Mutations in a nanobody designed against a DUF4177 domain-containing protein

Target, a DUF4177 domain-containing protein from Verrucomicrobiota: MSKTYKVFIVEPEGIRVKGDDYSNILSKLLSDKLNDLSKEGWILSSIVPSMISDGCVVKLIVTIEKVIGD

Starting nanobody, numbered sequentially along the chain: QVQLQESGGGLVQAGGSLRLSCAASGTLSRGLTMGWYRQAPGKEREFVATINSRGSTNYADSVKGRFTISRDNAKNTVYLQMNSLKPEDTAVYYCAVILGGDPRDTINVAYWGQGTQVTVSS

All structures and outcomes described here are computed predictions, and none is an experimental measurement.

(1) The first mutant changes nanobody N to A at position 52 (CDR2), and L to R at 99 and G to T at 101 (CDR3). In the parent, here the starting design, L99 rests against target F8, V10, L29 and K33 and forms a backbone hydrogen bond with E11. N52 grazes target E13, and G101 grazes I9 and E11. The combination is predicted to weaken binding, and no reliable complex emerges. A charged arginine plausibly suits the largely hydrophobic site poorly, although any of the mutations could contribute.

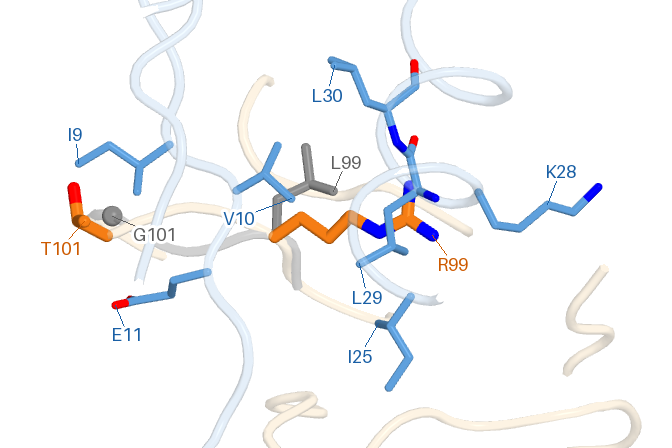
L to R at 99 and G to T at 101, laid onto the parent's pose near target I9, V10, E11 and L29, with old side chains gray, new ones orange and target residues blue. These views use one predicted model apiece and draw its polar contacts as dashes; a bond that most other predictions lack is treated as absent in the text.

(2) N to D at position 58 (CDR2) accompanies I to W at 98 (CDR3). Neither original residue makes lasting contact with the target. Predicted binding is essentially unchanged. The new side chains also stay clear, which probably explains the tolerance, although nanobody S53 gains a hydrogen bond involving the backbone with target E13.

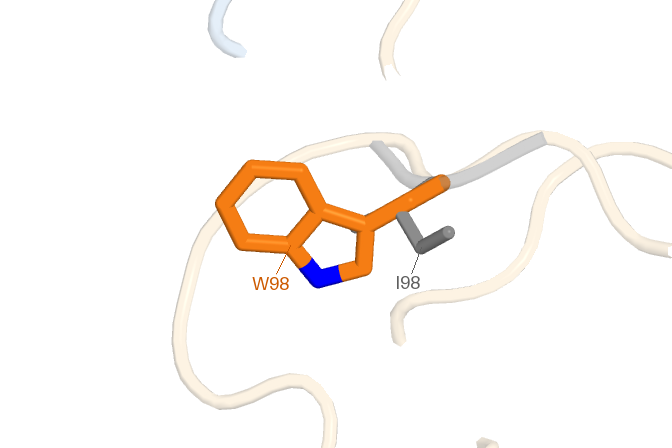
I to W at 98, with no target residue close enough to draw.

(3) This mutant combines L to V at position 32 (CDR1) with N to Y at 108 and Y to I at 111 (CDR3). L32 leans on target L29, and N108 brushes F8 and I9. Y111 lies against the target helix at L29 and D32, hydrogen bonding to the latter. The result is a predicted loss, with the nanobody's placement uncertain. Isoleucine lacks tyrosine's hydroxyl and valine is shorter than leucine, so helix contacts may suffer, but the individual effects are unresolved.

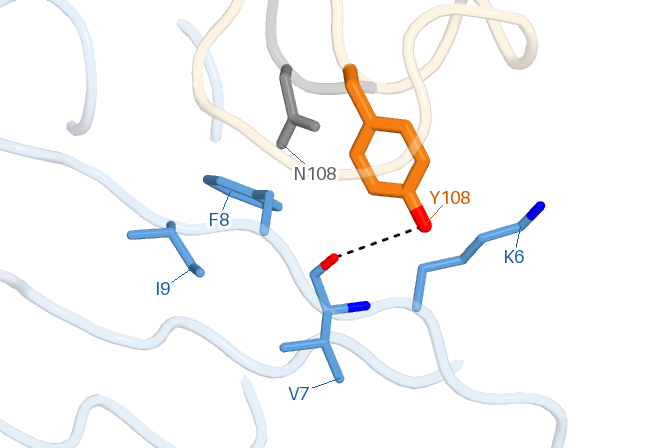
N to Y at 108, beside target K6, V7, F8 and I9.

(4) CDR3 receives I to L at position 107, A to P at 110 and Y to F at 111. I107 contacts target F8 and L37 and hydrogen bonds to K33 through its backbone. A110 skims target L29, and Y111 engages L29 and D32. These mutations are expected to reduce affinity, and the model finds no dependable binding mode. Possible causes include altered branching at 107, a backbone constrained by proline and removal of the hydroxyl that can bond to target D32.

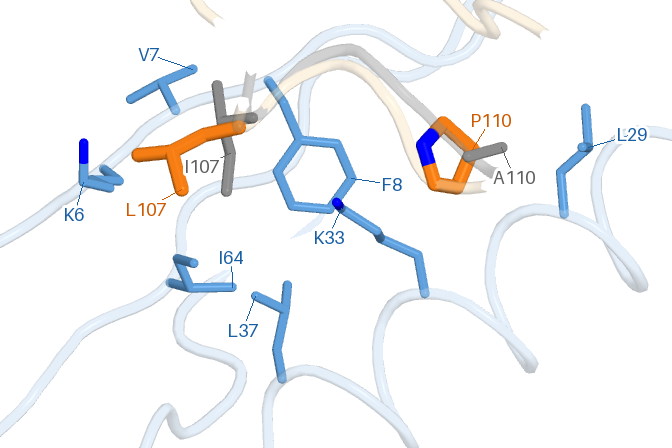
I to L at 107 and A to P at 110, laid onto the parent's pose near target F8, L29, K33 and L37.

(5) The only mutation is I to T at position 107, where the parent's side chain meets target F8 and L37. It is predicted to diminish binding, leaving no well-defined complex. Threonine keeps isoleucine's beta branch but is smaller and polar, which suggests that this patch between strand and helix needs a well-fitting hydrophobic side chain.

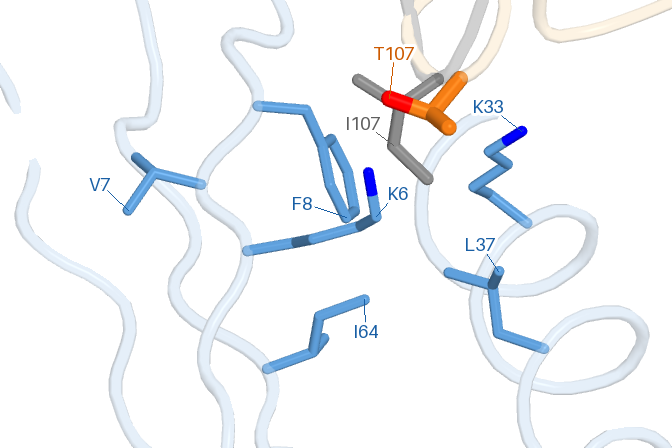
I to T at 107, laid onto the parent's pose near target K6, F8, K33 and L37.

(6) L to F at position 28 (CDR1) is paired with I to W at 98. L28 lies against target I25 and K28, whereas I98 has no regular partner. Expected affinity stays about level. F28 retains only target K28, and W98 just reaches E11. Nanobody T33 and S53 gain hydrogen bonds involving the backbone with target E13, while I107 loses L37. These small shifts may offset one another.

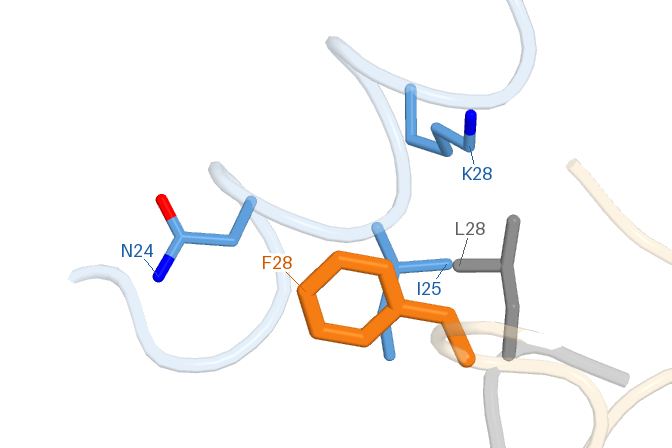
L to F at 28, near target N24, I25 and K28.

(7) L to F at position 28 now appears alone, replacing the leucine that touches target I25 and K28. There is no appreciable predicted change in binding. The phenylalanine holds no persistent contact, so the leucine's contacts seem to contribute little.

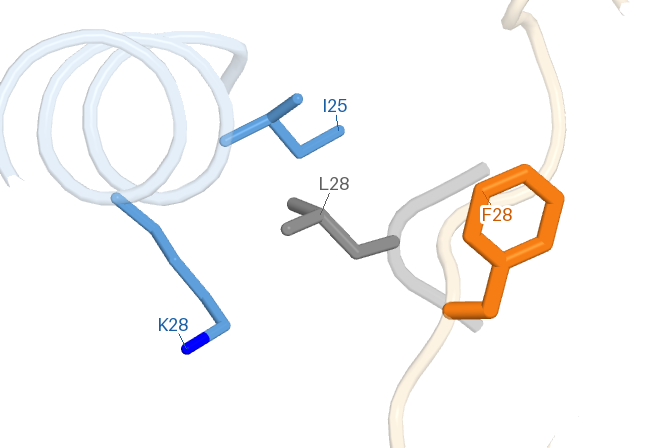
L to F at 28, with target I25 and K28.

(8) This mutant carries only N to D at position 58, a CDR2 site that does not engage the target. Binding is predicted to remain much the same, and D58 likewise makes no contact. Elsewhere, nanobody L28 picks up target L29, and I107 exchanges L37 for K6. The added charge probably lies too far from the interface to matter.

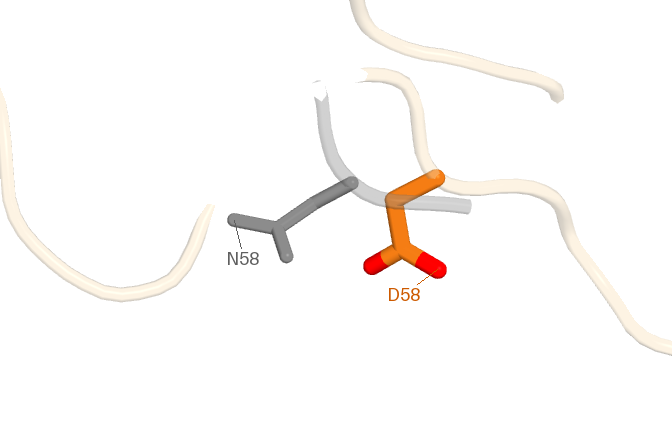
N to D at 58, with no target residue within drawing range.

(9) R to F at position 54 (CDR2) joins G to N at 100 (CDR3). R54 lightly touches target E13 and G14, and G100 forms a backbone-to-backbone hydrogen bond with I9. The pair is predicted to weaken binding, and the complex cannot be modelled with confidence. Glycine may allow a close approach to the target strand that a side chain obstructs, though the phenylalanine could also be responsible.

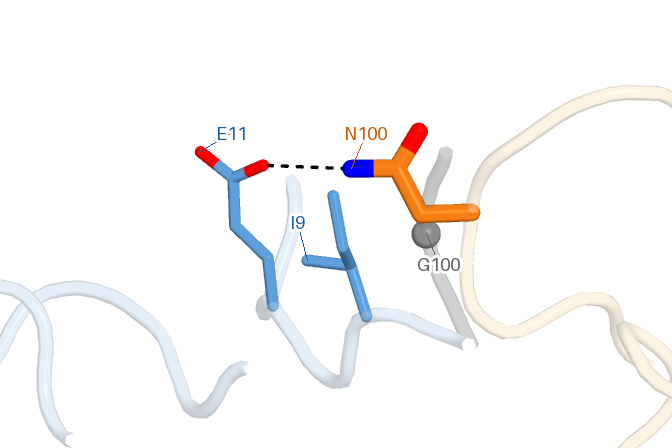
G to N at 100, near target I9 and E11.

(10) The mutations are T to A at position 33 (CDR1), S to L at 53 (CDR2) and L to D at 99. T33 hydrogen bonds to target E13, S53 rests against the same glutamate, and L99 occupies the site around F8, V10 and L29. A predicted loss follows, without a trustworthy arrangement of the chains. Alanine has no hydroxyl to offer target E13, and aspartate brings charge into hydrophobic surroundings. As in mutant 1, charge at 99 is a plausible but unisolated cause.

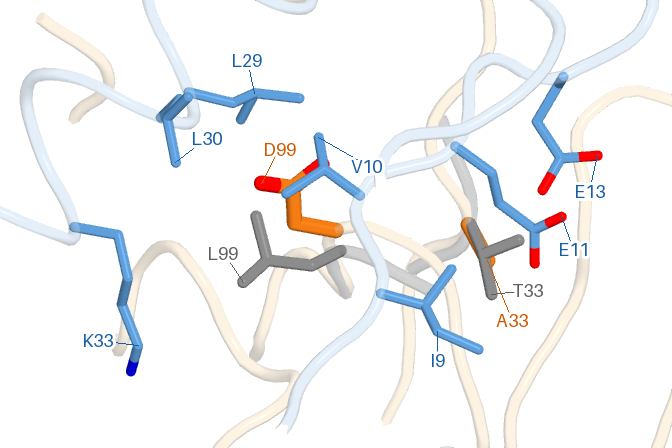
L to D at 99 and T to A at 33, laid onto the parent's pose near target V10, E11, E13 and L29.

(11) R to N at position 54 replaces the arginine that grazes target E13 and G14. The mutation is predicted to be roughly neutral. N54 makes no sustained contact, and nanobody I107 loses target L37. The arginine thus appears dispensable, which points tentatively to position 100 in mutant 9, although phenylalanine at 54 is never examined alone.

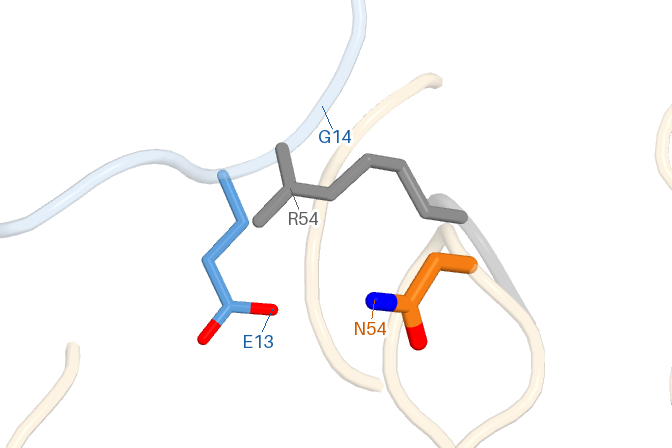
R to N at 54, near target E13 and G14.

(12) CDR1 takes L to F at position 28 and L to R at 32. The original leucines contact target I25 and K28, and target L29, respectively. This mutant is predicted to strengthen binding and becomes the parent. R32 hydrogen bonds to the backbone of target E11, while F28 has no stable partner. Since F28 alone is neutral in mutant 7, the arginine is the likely source of the gain. Its long, positively charged side chain should suit the acidic loop bearing target E11 and E13.

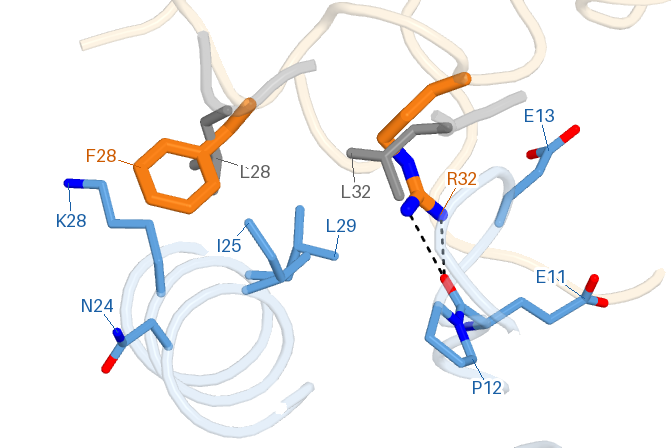
L to R at 32 and L to F at 28, with target E11, P12, E13, K28 and L29.

(13) The new parent receives N to D at position 58, together with T to Q at 106 and V to W at 109 (CDR3). N58 is away from the target, T106 brushes target K33, and V109 bonds to that lysine through its backbone. The set is expected to reduce affinity and is not kept. W109 preserves the backbone bond, while D58 and Q106 make no consistent contact. These modest differences do not explain the loss.

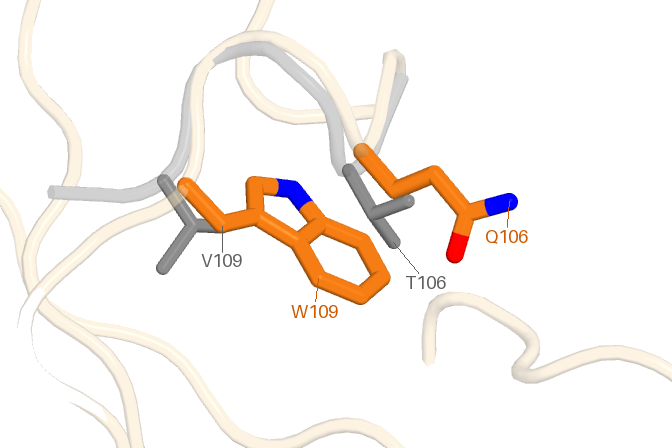
V to W at 109 and T to Q at 106, with no target residue near enough to show.

(14) R to P at position 30 (CDR1) is combined with I to W at 98 and V to W at 109. R30 and I98 lack lasting target contacts, and V109 has its backbone bond to target K33. The outcome is a predicted gain, and all three mutations are carried forward. W98 now lies against target E11 and E13, W109 keeps the backbone bond, and P30 remains out of contact. Nanobody R32 adds target L29, while L99 loses V10. Tryptophan at 98 appears in the neutral mutants 2 and 6, so any benefit from its broad ring may depend on R32 or the accompanying mutations. Proline might stiffen CDR1, but no mutation can be credited individually.

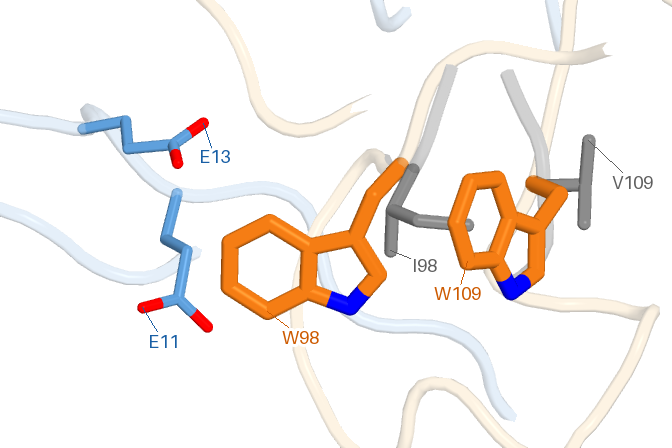
I to W at 98 and V to W at 109, with target E11 and E13.

(15) Adjacent CDR3 residues change: T to V at position 106, I to L at 107 and N to D at 108. In the current parent, T106 skims target K33, I107 contacts K6 and F8 and bonds to K33, and N108 hydrogen bonds to the backbone of I9. A large predicted loss results, with no credible complex. Aspartate lacks asparagine's side-chain hydrogen bond donor, and leucine may fit poorly at 107, as suspected in mutant 4. The contributions cannot be separated.

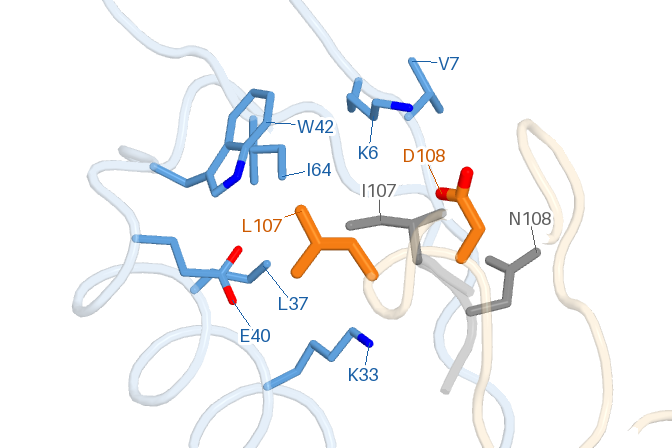
I to L at 107 and N to D at 108, near target K6, V7, K33 and L37.

(16) T to Q at position 106 is made alone, at a residue in slight contact with target K33. It is predicted to boost binding and is retained. Q106 still only grazes that lysine, and nanobody L99 loses target F8, so the contacts offer no clear reason. Both Q106 and W109 also occur in mutant 13, a predicted loss, suggesting that their effects depend on the surrounding sequence.

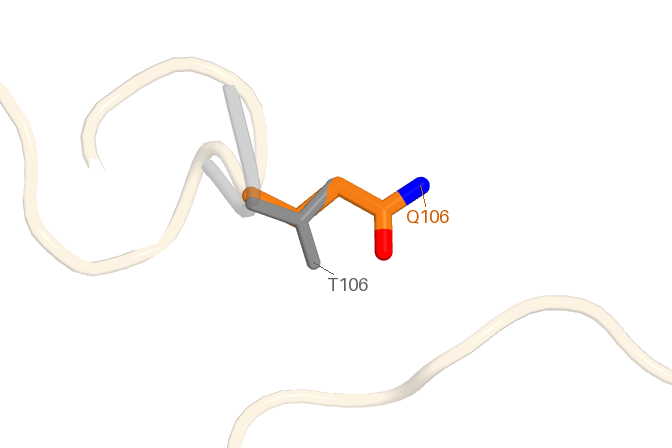
T to Q at 106, with no target residue close enough to appear.

(17) G to H is introduced at both position 31 (CDR1) and position 100. G31 lightly touches target E13, and G100 pairs with the backbone of I9. The mutant is predicted to weaken binding substantially, and its position on the target is unresolved. Bulky rings may crowd these close approaches or disfavor conformations open to glycine. This agrees with mutant 9, although neither isolates position 100.

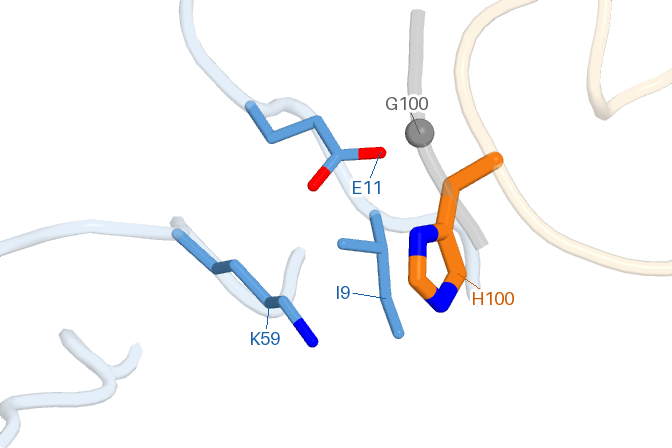
G to H at 100, near target I9, E11 and K59.

Mutant 16 is the best design overall, with a confidently modelled interface and a large predicted gain over the start. It carries L to F at 28, R to P at 30, L to R at 32, I to W at 98, T to Q at 106 and V to W at 109.

Final nanobody: QVQLQESGGGLVQAGGSLRLSCAASGTFSPGRTMGWYRQAPGKEREFVATINSRGSTNYADSVKGRFTISRDNAKNTVYLQMNSLKPEDTAVYYCAVWLGGDPRDQINWAYWGQGTQVTVSS

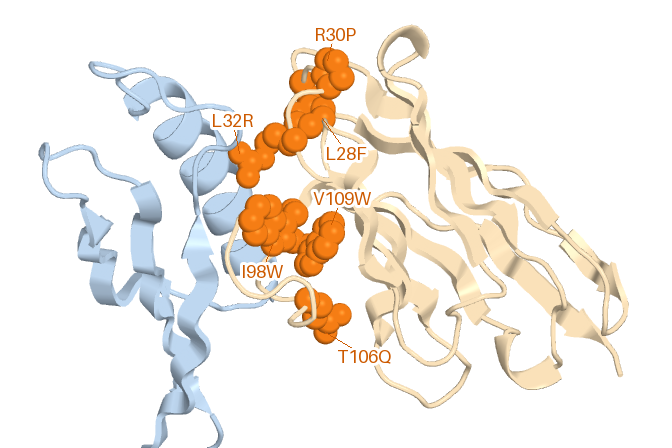
The whole final complex, with the target pale blue, the nanobody pale orange and side chains that differ from the start as orange spheres.

Against this target, the predictions favor a CDR3 that follows the backbone around I9 and E11 while covering the neighboring helix. Nanobody L99, G100, G101 and N108 supply hydrogen bonds to that stretch, favoring glycine at 100 and a donor side chain at 108. Hydrophobic residues suit positions 99, against target L29 and K33, and 107, against target K6 and F8, where isoleucine is preferred. Tyrosine at 111 provides a ring for target L29 and a hydroxyl for D32. Positions 107 and 109 hold target K33 through their backbones.

At the target's acidic loop, the predictions favor arginine at nanobody position 32, which bonds to the E11 backbone and forms a salt bridge with E13 in the final model. A hydroxyl at 33 and, in this setting, tryptophan at 98 complete those contacts. Glutamine is favored at 106 for unclear reasons, while 28, 54 and 58 tolerate the single mutations examined. The clearest mutation to avoid is threonine at 107. Charge at 99, side chains at 100, aspartate at 108 and loss of the hydroxyl at 33 or 111 also accompany predicted losses, though only in combination with other mutations.